# Reading a Nanobody Interface on a DUF2267 Domain

## The starting design and how it sits

Our target is a DUF2267 domain-containing protein from Salinisphaera; "DUF" marks a domain of unknown function. The binder is a nanobody, a single antibody domain that usually grips its target through three loops, CDR1, CDR2 and CDR3. Residues are numbered sequentially along each chain, not by an antibody scheme.

Target sequence: MQTETLTAAVHNSCPDLDAQRVAQCTLITLDALGEHLSTETGDRVASGLPDDAAGALRSGSRRADTTGESVKIGVFLDKVRTRTELPPEQADSLTYAVAITLAHMLDESRVQLLRDRLPSELDRLFRD

Starting nanobody: QVQLVESGGGLVQAGDSLRLSCAASGRTDSLLEMGWFRQAPGKERERVASIYWQVGGTDYADSVKGRFTISRDNAKRTLYLQMNTLKPEDTAVYYCAAWTLDGYDYWGQGTQVTVSS

Modelled complex:
Amino acid sequence: MQTETLTAAVHNSCPDLDAQRVAQCTLITLDALGEHLSTETGDRVASGLPDDAAGALRSGSRRADTTGESVKIGVFLDKVRTRTELPPEQADSLTYAVAITLAHMLDESRVQLLRDRLPSELDRLFRD
Amino acid sequence: QVQLVESGGGLVQAGDSLRLSCAASGRTDSLLEMGWFRQAPGKERERVASIYWQVGGTDYADSVKGRFTISRDNAKRTLYLQMNTLKPEDTAVYYCAAWTLDGYDYWGQGTQVTVSS
């Protein structure tokens, strides 16, 4: 799987944004998601991702190395809105699209690891 | 494969301003994010501000919001931190850091900022 395949799948859920903007903002969202993981968990999940997506997730987890943290989903969504500079609705739609795309593209063991180790309120990103 | 060199630290009085610079060189085409971190004696290193290199989106620690401004000059590959209304609690070694899409982080040597009351 290549990063362009992952970002194209995200773009299918965000058709109002141009493809290059979606690709850049997908990487920012993965970095933000990684900030809520330990380095170990981030590395294990990233090993199932294509190069640039893996690098973005690792960037967040290695920087923050987070364990045992709780965070409200609204706080997380605000972080993505600010970092992407997207309008709130588009940033939120992108964030959910990234999570769903990860759930479809990672193997089931990595998806389960990711969902188990993220703060429990962020599991809501993976619900249909 | 990315080298970072900070400058602009020094000794100033409370209420003063100071501008830090960080020159990036080497393989900078995969930059995702750059930022400033600080570490005071006896404390853990903390994020001060960061910028996403391509998009320009920023993120600030609550303690510096409204006082510090992060910015970049893509052509010069230089990161800046404008620090206004400095307080003694801003005293720390300030580090420039970069995160790349190859999965590695890079750090400068740090520059001392000392704010006397």
């Amino acid at each position: 799987m290549q990063t362009e395949t992952l970002t194209a799948a995200v773009h299918n859920s965000c058709p109002d944004l141009d493809a290059q903007r979606v690709a850049q903002c997908t990487l920012i969202t993965l970095d933000a998601l990684g900030e809520h993981l330990s380095t170990e968990t981030g590395d294990r999940v990233a090993s199932g991702l294509p190069d640039d997506a893996a690098g973005a997730l690792r960037s967040g987890s290695r920087r923050a190395d987070t364990t045992g943290e709780s965070v409200k989903i609204g706080v997380f969504l605000d972080k993505v809105r600010t970092r992407t500079e997207l309008p709130p609705e588009q940033a939120d739609s992108l964030t959910y699209a990234v999570a769903i795309t990860l759930a479809h593209m990672l193997d089931e063991s990595r998806v389960q690891l990711l969902r188990d180790r993220l703060p429990s309120e962020l599991d809501r990103l993976f619900r249909d | 494969q990315v080298q970072l060199v900070e400058s602009g630290g020094g000794l100033v009085q409370a209420g003063d301003s100071l501008r830090l610079s960080c020159a990036a060189s080497g393989r900078t085409d995969s930059l995702l994010e750059m930022g400033w971190f600080r570490q005071a004696p006896g404390k853990e290193r903390e994020r001060v501000a960061s910028i996403y290199w391509q998009v320009g989106g920023t993120d600030y620690a609550d303690s510096v919001k409204g006082r510090f401004t992060i910015s970049r000059d893509n052509a010069k590959r230089t990161l800046y931190l404008q620090m206004n209304t400095l307080k003694p609690e801003d005293t720390a070694v300030y580090y420039c850091a970069a995160w790349t899409l190859d999965g590695y982080d890079y750090w400068g040597q740090g520059t001392q900022v000392t704010v006397s009351s």

All structures and outcomes here are computed: each effect on binding is inferred from a modelled complex and how favorable its interface looks, not measured at the bench.

In the starting model, the nanobody lies mostly against helical surface. From CDR1, Leu32 packs on the target's Asp31 and Ala56, while Glu33 forms a salt bridge with the target's Arg63 but also sits near Asp31, a like charge. From CDR2, Tyr52 packs on Ile28, Asp31 and Arg83 and hydrogen-bonds to the last two, Val55 packs on Gln24, Ile28 and Thr84, and Asp59 pairs with Arg83. From CDR3, Trp99 packs on Ser59 and Arg63, Leu101 packs on Leu27, Asp52 and Ala56, and the backbone of Gly103 hydrogen-bonds to Arg62. This design is our first baseline. Each trial changes the current baseline, and we can try to guess each result from the chemistry.

## CDR1 and its neighbours

Trial 1. Let's talk about Glu33→Asp/Asp59→Ala. The pair is predicted to hurt binding to the target badly, so the baseline stays. In the baseline, these CDR1 and CDR2 residues make salt bridges to the target's Arg63 and Arg83. With both changed, the model finds no placement we can trust, so there are no new contacts to read. Alanine has no charge to offer Arg83, which may contribute, but the pair doesn't tell us how much each substitution matters.

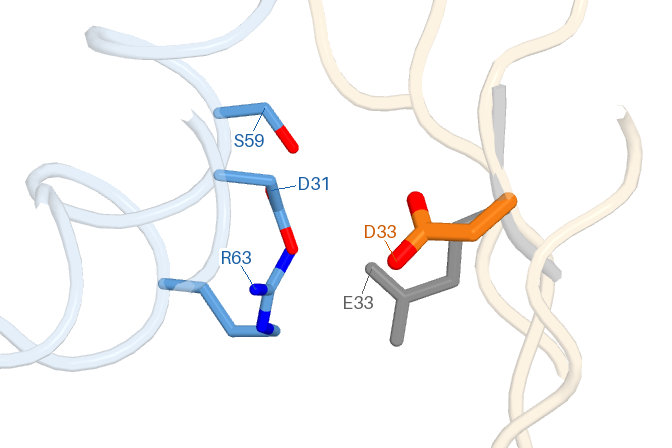
Glu33→Asp laid onto the earlier design's pose, with the old side chain in gray, the new one in orange, and the target's Asp31, Ser59 and Arg63 in blue. Only one of the repeated predictions is pictured each time, with dashes for its possible hydrogen bonds; the discussion ignores those that don't recur across predictions.

Trial 2. The binder with Thr58→Ser/Leu101→Tyr should bind the target far less avidly than the baseline, which is kept. Thr58, in CDR2, only grazes the target's Thr82. Leu101, in CDR3, packs on Leu27, Asp52 and Ala56. The variant's placement is too uncertain to interpret. Tyrosine is bulkier and more polar than leucine, so it may suit this packed spot poorly, though the two substitutions are not separated.

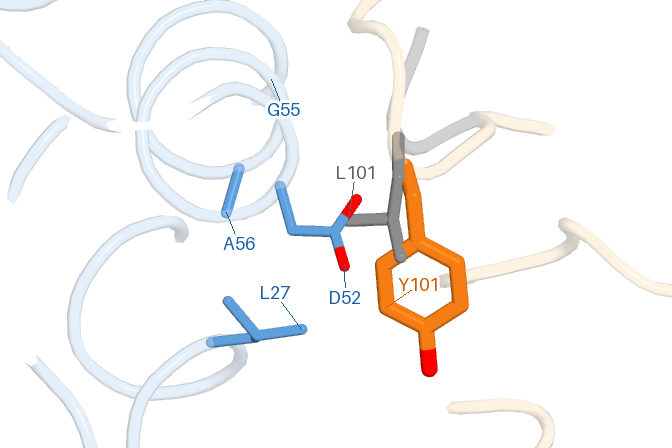
Leu101→Tyr in CDR3, near the target's Leu27, Asp52, Gly55 and Ala56.

Trial 3. The Leu32→Phe variant's predicted binding to the target outperforms the baseline, so Phe32 is carried forward. Leucine at this CDR1 position packs on the target's Asp31 and Ala56; phenylalanine keeps both and adds Leu27 and Ser59. Nearby in CDR2, Asp59 now also packs on Arg83, while Val55 loses its packing on Thr84. The likely reason is size: a larger nonpolar ring covers more of the surface. As a single substitution, this one earns its own credit.

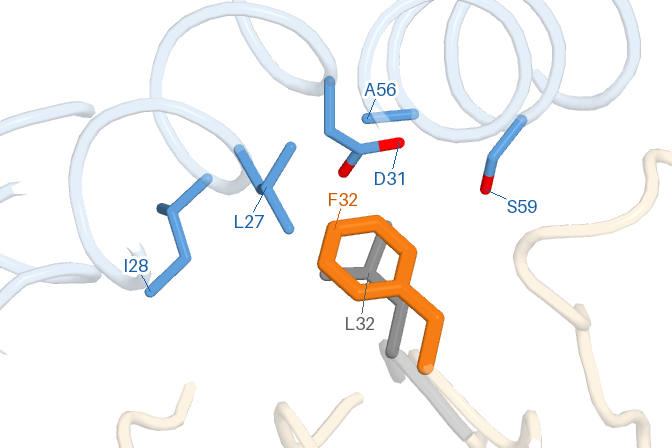
Leu32→Phe in CDR1, with the target's Leu27, Ile28, Asp31, Ala56 and Ser59.

Trial 4. Let's talk about Phe32→Tyr/Tyr52→Phe, which moves a hydroxyl from one ring to the other. The model expects it to hurt binding to the target severely, and the baseline stands. Tyr32 gains a side-chain hydrogen bond to the backbone of the target's Leu27 but loses packing on Ala56. Phe52 still packs on Ile28, Asp31 and Arg83, yet its hydrogen bonds to Asp31 and Arg83 are gone. Leu101 also loses Ala56. Losing the Tyr52 hydroxyl plausibly costs more than the new one returns, but the pair leaves this unproven.

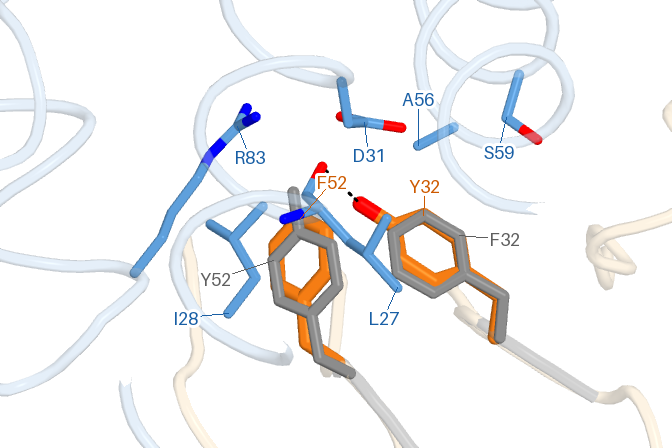
Phe32→Tyr and Tyr52→Phe, with the target's Leu27, Ile28, Asp31, Ala56, Ser59 and Arg83.

Trial 5. The binder with Phe32→Tyr/Gln54→Arg/Gly103→Lys should bind the target far less avidly than the baseline, so nothing is carried forward. Before the change, Phe32 is well packed, Gln54 in CDR2 lightly touches the target's Gln24, and Gly103 in CDR3 uses its backbone to hydrogen-bond to Arg62. Afterward, no reliable pose remains. Lysine would bring positive charge toward Arg62, a possible source of repulsion, but three substitutions at once hide the main cause.

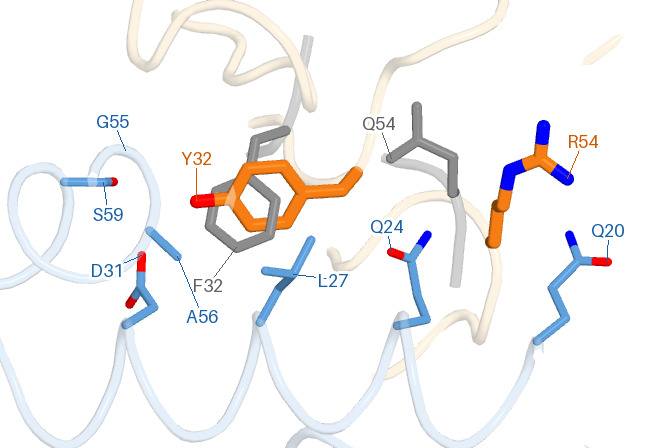
Phe32→Tyr and Gln54→Arg, with the target's Gln20, Gln24, Leu27, Asp31, Gly55, Ala56 and Ser59.

## The CDR2 edge and the CDR3 loop

Trial 6. The Thr58→Ile variant's predicted binding to the target underperforms the baseline, and Thr58 is retained. This CDR2 residue sits at the margin: threonine makes only slight contact with the target's Thr82 and Arg83, and isoleucine makes equally slight contact with Thr82 and Glu85. So small a change in contacts doesn't explain the loss.

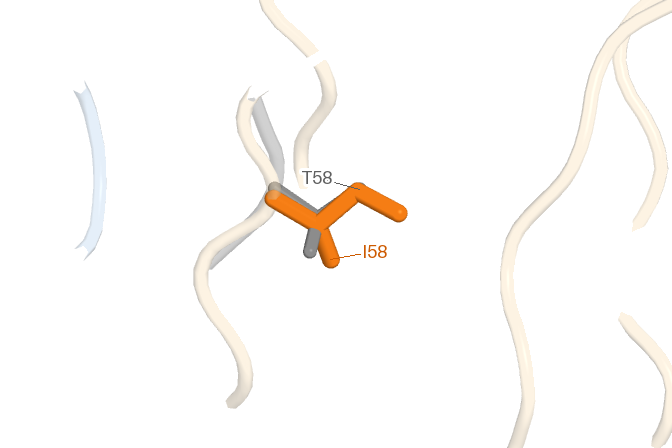
Thr58→Ile in CDR2, where no target residue is close enough to be drawn.

Trial 7. Let's talk about Val55→Asp/Gly56→Lys/Leu101→Trp. Together they are predicted to hurt binding to the target greatly, leaving the baseline in place. Val55 packs on the target's Gln24 and Ile28, Gly56 lightly meets Glu85, and Leu101 fills its place against Leu27, Asp52 and Ala56. The variant yields no dependable pose. One plausible problem is the negative charge that Asp55 brings toward nonpolar Ile28, but any of the three could be responsible.

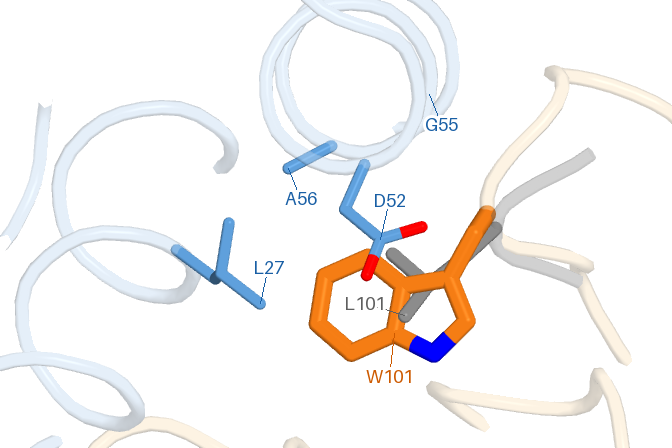
Leu101→Trp laid onto the earlier design's pose, with the target's Leu27, Asp52, Gly55 and Ala56.

Trial 8. The binder with Val55→Asp/Leu101→Pro/Gly103→Ala should bind the target far less avidly than the baseline, which again remains. The baseline contacts at stake are Val55 on Gln24 and Ile28, Leu101 on Leu27, Asp52 and Ala56, and the Gly103 backbone hydrogen bond to Arg62. None can be followed into the variant, whose pose is unreliable. Proline is smaller than leucine and may fill the Leu101 site less well; the blame is still shared three ways.

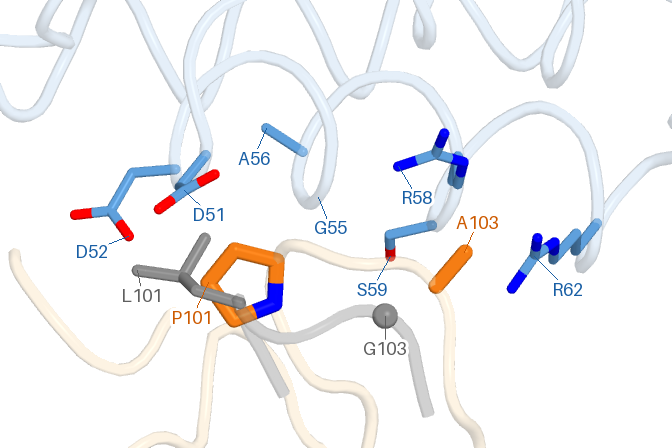
Leu101→Pro and Gly103→Ala laid onto the earlier design's pose, with the target's Asp51, Asp52, Gly55, Ala56, Arg58, Ser59 and Arg62.

Trial 9. The Phe32→Tyr/Tyr52→Ala variant's predicted binding to the target falls far short of the baseline, and neither substitution is kept. Tyr52 packs on the target's Ile28, Asp31 and Arg83 and hydrogen-bonds to Asp31 and Arg83. Alanine has neither the ring nor the hydroxyl to do this, a reasonable explanation for at least part of the loss. The model gives no firm pose, and Tyr32 comes along too, so its share is unknown.

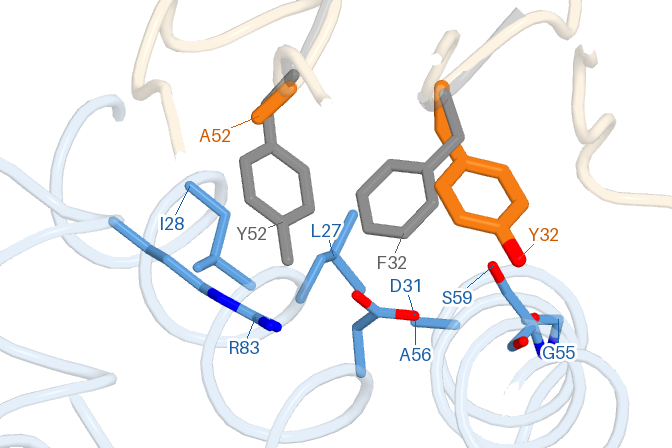
Phe32→Tyr and Tyr52→Ala laid onto the earlier design's pose, with the target's Leu27, Ile28, Asp31, Gly55, Ala56, Ser59 and Arg83.

Trial 10. Let's talk about Gly56→Asn/Leu101→Phe/Gly103→Pro. The prediction is that this set hurts binding to the target heavily, so the baseline is unchanged. Gly56 lies lightly by the target's Glu85, Leu101 packs on Leu27, Asp52 and Ala56, and Gly103 contacts Arg62 through its backbone. The new pose is too unsure to compare. Phenylalanine may be too large for leucine's place, but the trial can't isolate it.

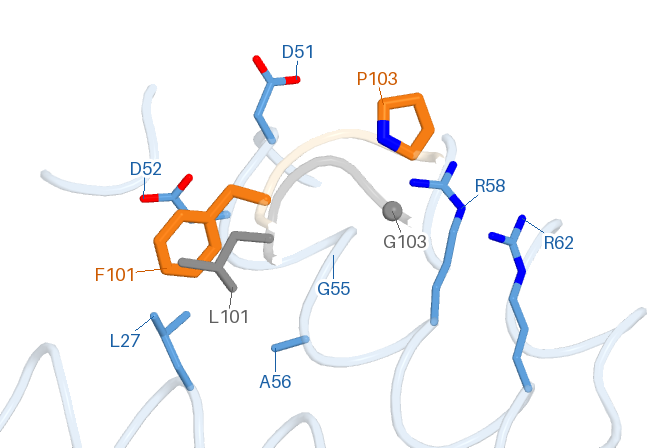
Leu101→Phe and Gly103→Pro, with the target's Leu27, Asp51, Asp52, Gly55, Ala56, Arg58 and Arg62.

## Positions facing the target's arginines

Trial 11. The binder with Asp59→Gly should bind the target far less avidly than the baseline, so Asp59 stays. In CDR2, this aspartate both packs on the target's Arg83 and forms a salt bridge with it. Glycine, with no side chain, keeps no lasting contact with the target. Loss of the opposite charge is the likely cause, and here a single substitution isolates the effect.

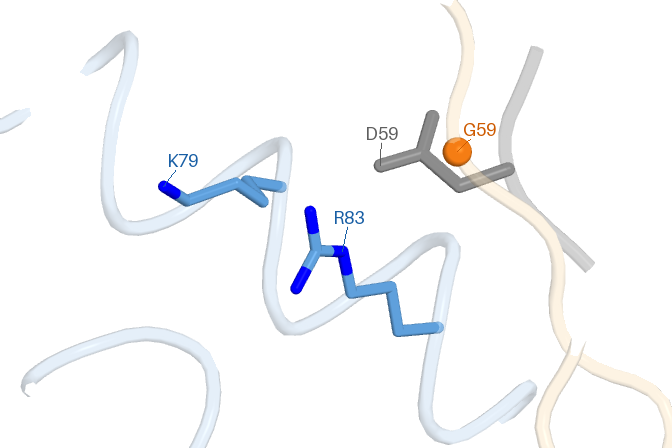
Asp59→Gly in CDR2, with the target's Lys79 and Arg83.

Trial 12. The Glu33→Tyr/Gly103→Pro variant's predicted binding to the target outperforms the baseline, and both substitutions join Phe32 in the new one. Glu33 had a salt bridge with the target's Arg63 but a like charge close by in Asp31; Tyr33 packs on Arg63 instead. Pro103 packs on Gly55, Arg58 and Arg62. In exchange, Phe37 loses its packing on Arg63, and Leu101 loses Leu27. Relief from the repulsion near Asp31 may help, but the gain belongs to the pair.

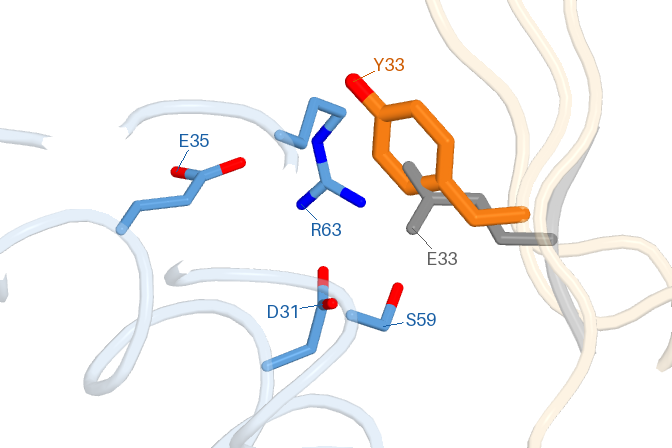
Glu33→Tyr in CDR1, with the target's Asp31, Glu35, Ser59 and Arg63.

## CDR2 and CDR3 revisited

Trial 13. Let's talk about Val55→Glu/Gly57→Asp. It is predicted to hurt binding to the target strongly, and the baseline holds. Both new acids form salt bridges with the target's Arg21, and Glu55 still packs on Gln24, but Val55's packing on Ile28 is lost and the whole pose shifts. Asp57 also lies against Glu85, so repulsion between like charges may offset the new attractions. The two substitutions can't be told apart.

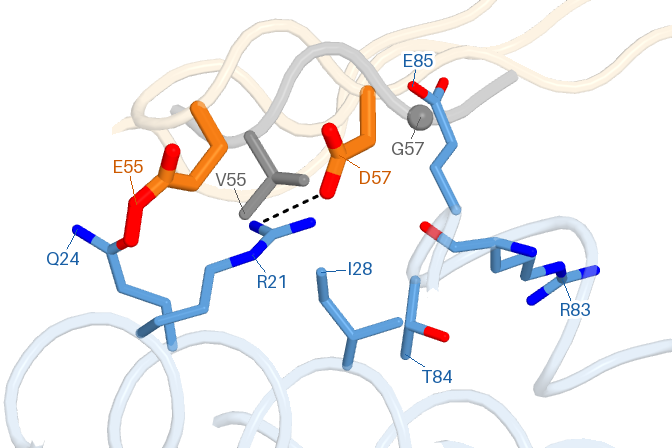
Val55→Glu and Gly57→Asp in CDR2, with the target's Arg21, Gln24, Ile28, Arg83, Thr84 and Glu85.

Trial 14. The binder with Tyr104→Asp should bind the target about as avidly as the baseline, and Tyr104 is kept. Neither side chain at this CDR3 position makes lasting contact with the target, which fits the flat result. The one recorded difference is that Phe32 no longer packs on Ser59.

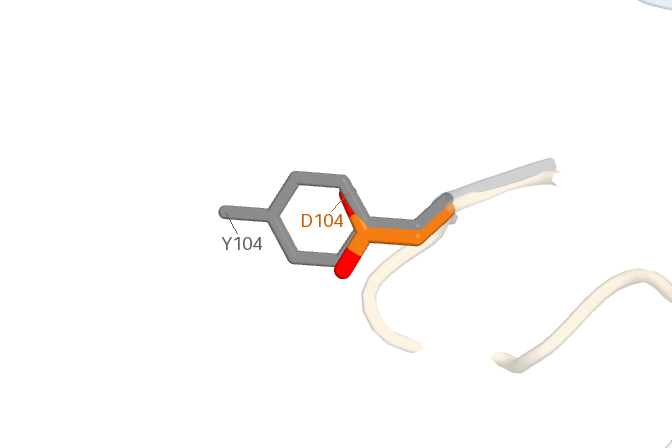
Tyr104→Asp in CDR3, where no target residue is close enough to be drawn.

Trial 15. The Gln54→Ser/Val55→Asn/Asp102→Ser variant's predicted binding to the target outperforms the baseline, and all three substitutions are adopted. Ser54 packs on the target's Gln24, which Gln54 only brushed. Asn55 gives up Val55's packing on Gln24 and Ile28, but its side chain hydrogen-bonds to the backbone of Arg83 and Thr84. Position 102 has no lasting target contact before or after, and Phe37 regains its packing on Arg63. Asparagine's polar yet uncharged side chain may suit this site, though the credit belongs to the trio.

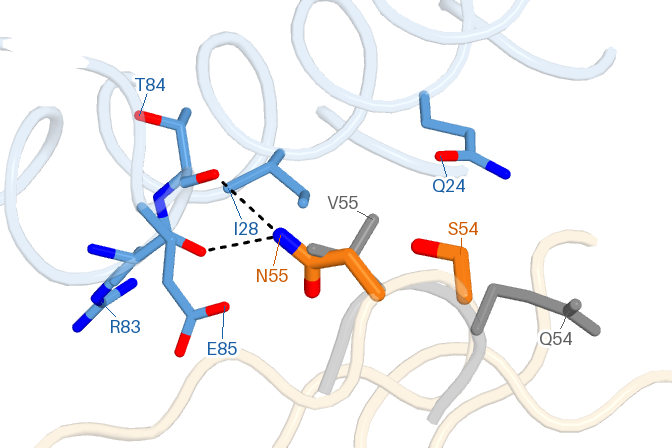
Val55→Asn and Gln54→Ser in CDR2, with the target's Gln24, Ile28, Arg83, Thr84 and Glu85.

The variant from Trial 15 is the overall best, and it is predicted to bind far better than the starting design. It carries Leu32→Phe, Glu33→Tyr, Gln54→Ser, Val55→Asn, Asp102→Ser and Gly103→Pro.

Final nanobody: QVQLVESGGGLVQAGDSLRLSCAASGRTDSLFYMGWFRQAPGKERERVASIYWSNGGTDYADSVKGRFTISRDNAKRTLYLQMNTLKPEDTAVYYCAAWTLSPYDYWGQGTQVTVSS

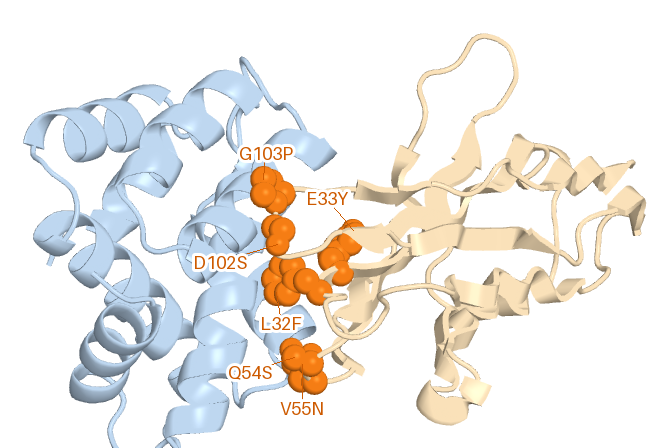
The whole final complex, with the target in pale blue, the binder in pale orange, and the side chains that differ from the start as orange spheres.

## What this target wants from a binder

The predictions favor a large nonpolar ring at position 32, against the target's Leu27, Asp31, Ala56 and Ser59. Phenylalanine beats leucine there on its own; tyrosine appears only in losing combinations, so its own effect is unsettled. At position 33, they favor tyrosine on Arg63, with support only from its pairing with Pro103.

In CDR2, the clearest need is a negative charge at position 59 for Arg83. Tyr52, with its ring and hydroxyl, looks worth keeping, although its replacements were always tested beside Tyr32. Position 55 seems to suit an uncharged side chain: asparagine appears in a winning set, aspartate and glutamate only in losing ones. Serine is acceptable at 54 in that same winning set, and threonine is preferred to isoleucine at 58.

In CDR3, leucine at 101 is the safest choice, since tyrosine, tryptophan, phenylalanine and proline all sit in losing combinations. Proline at 103 appears in both a winning and a losing set, so its value may depend on its partners. Position 104 looks tolerant of change.

What to avoid, on these predictions, is removing the charge at 59. More tentatively, avoid adding acids at 55 or 57, or positive charge near Arg62. When a new salt bridge looks tempting, check for like charges nearby and for packing that would be lost.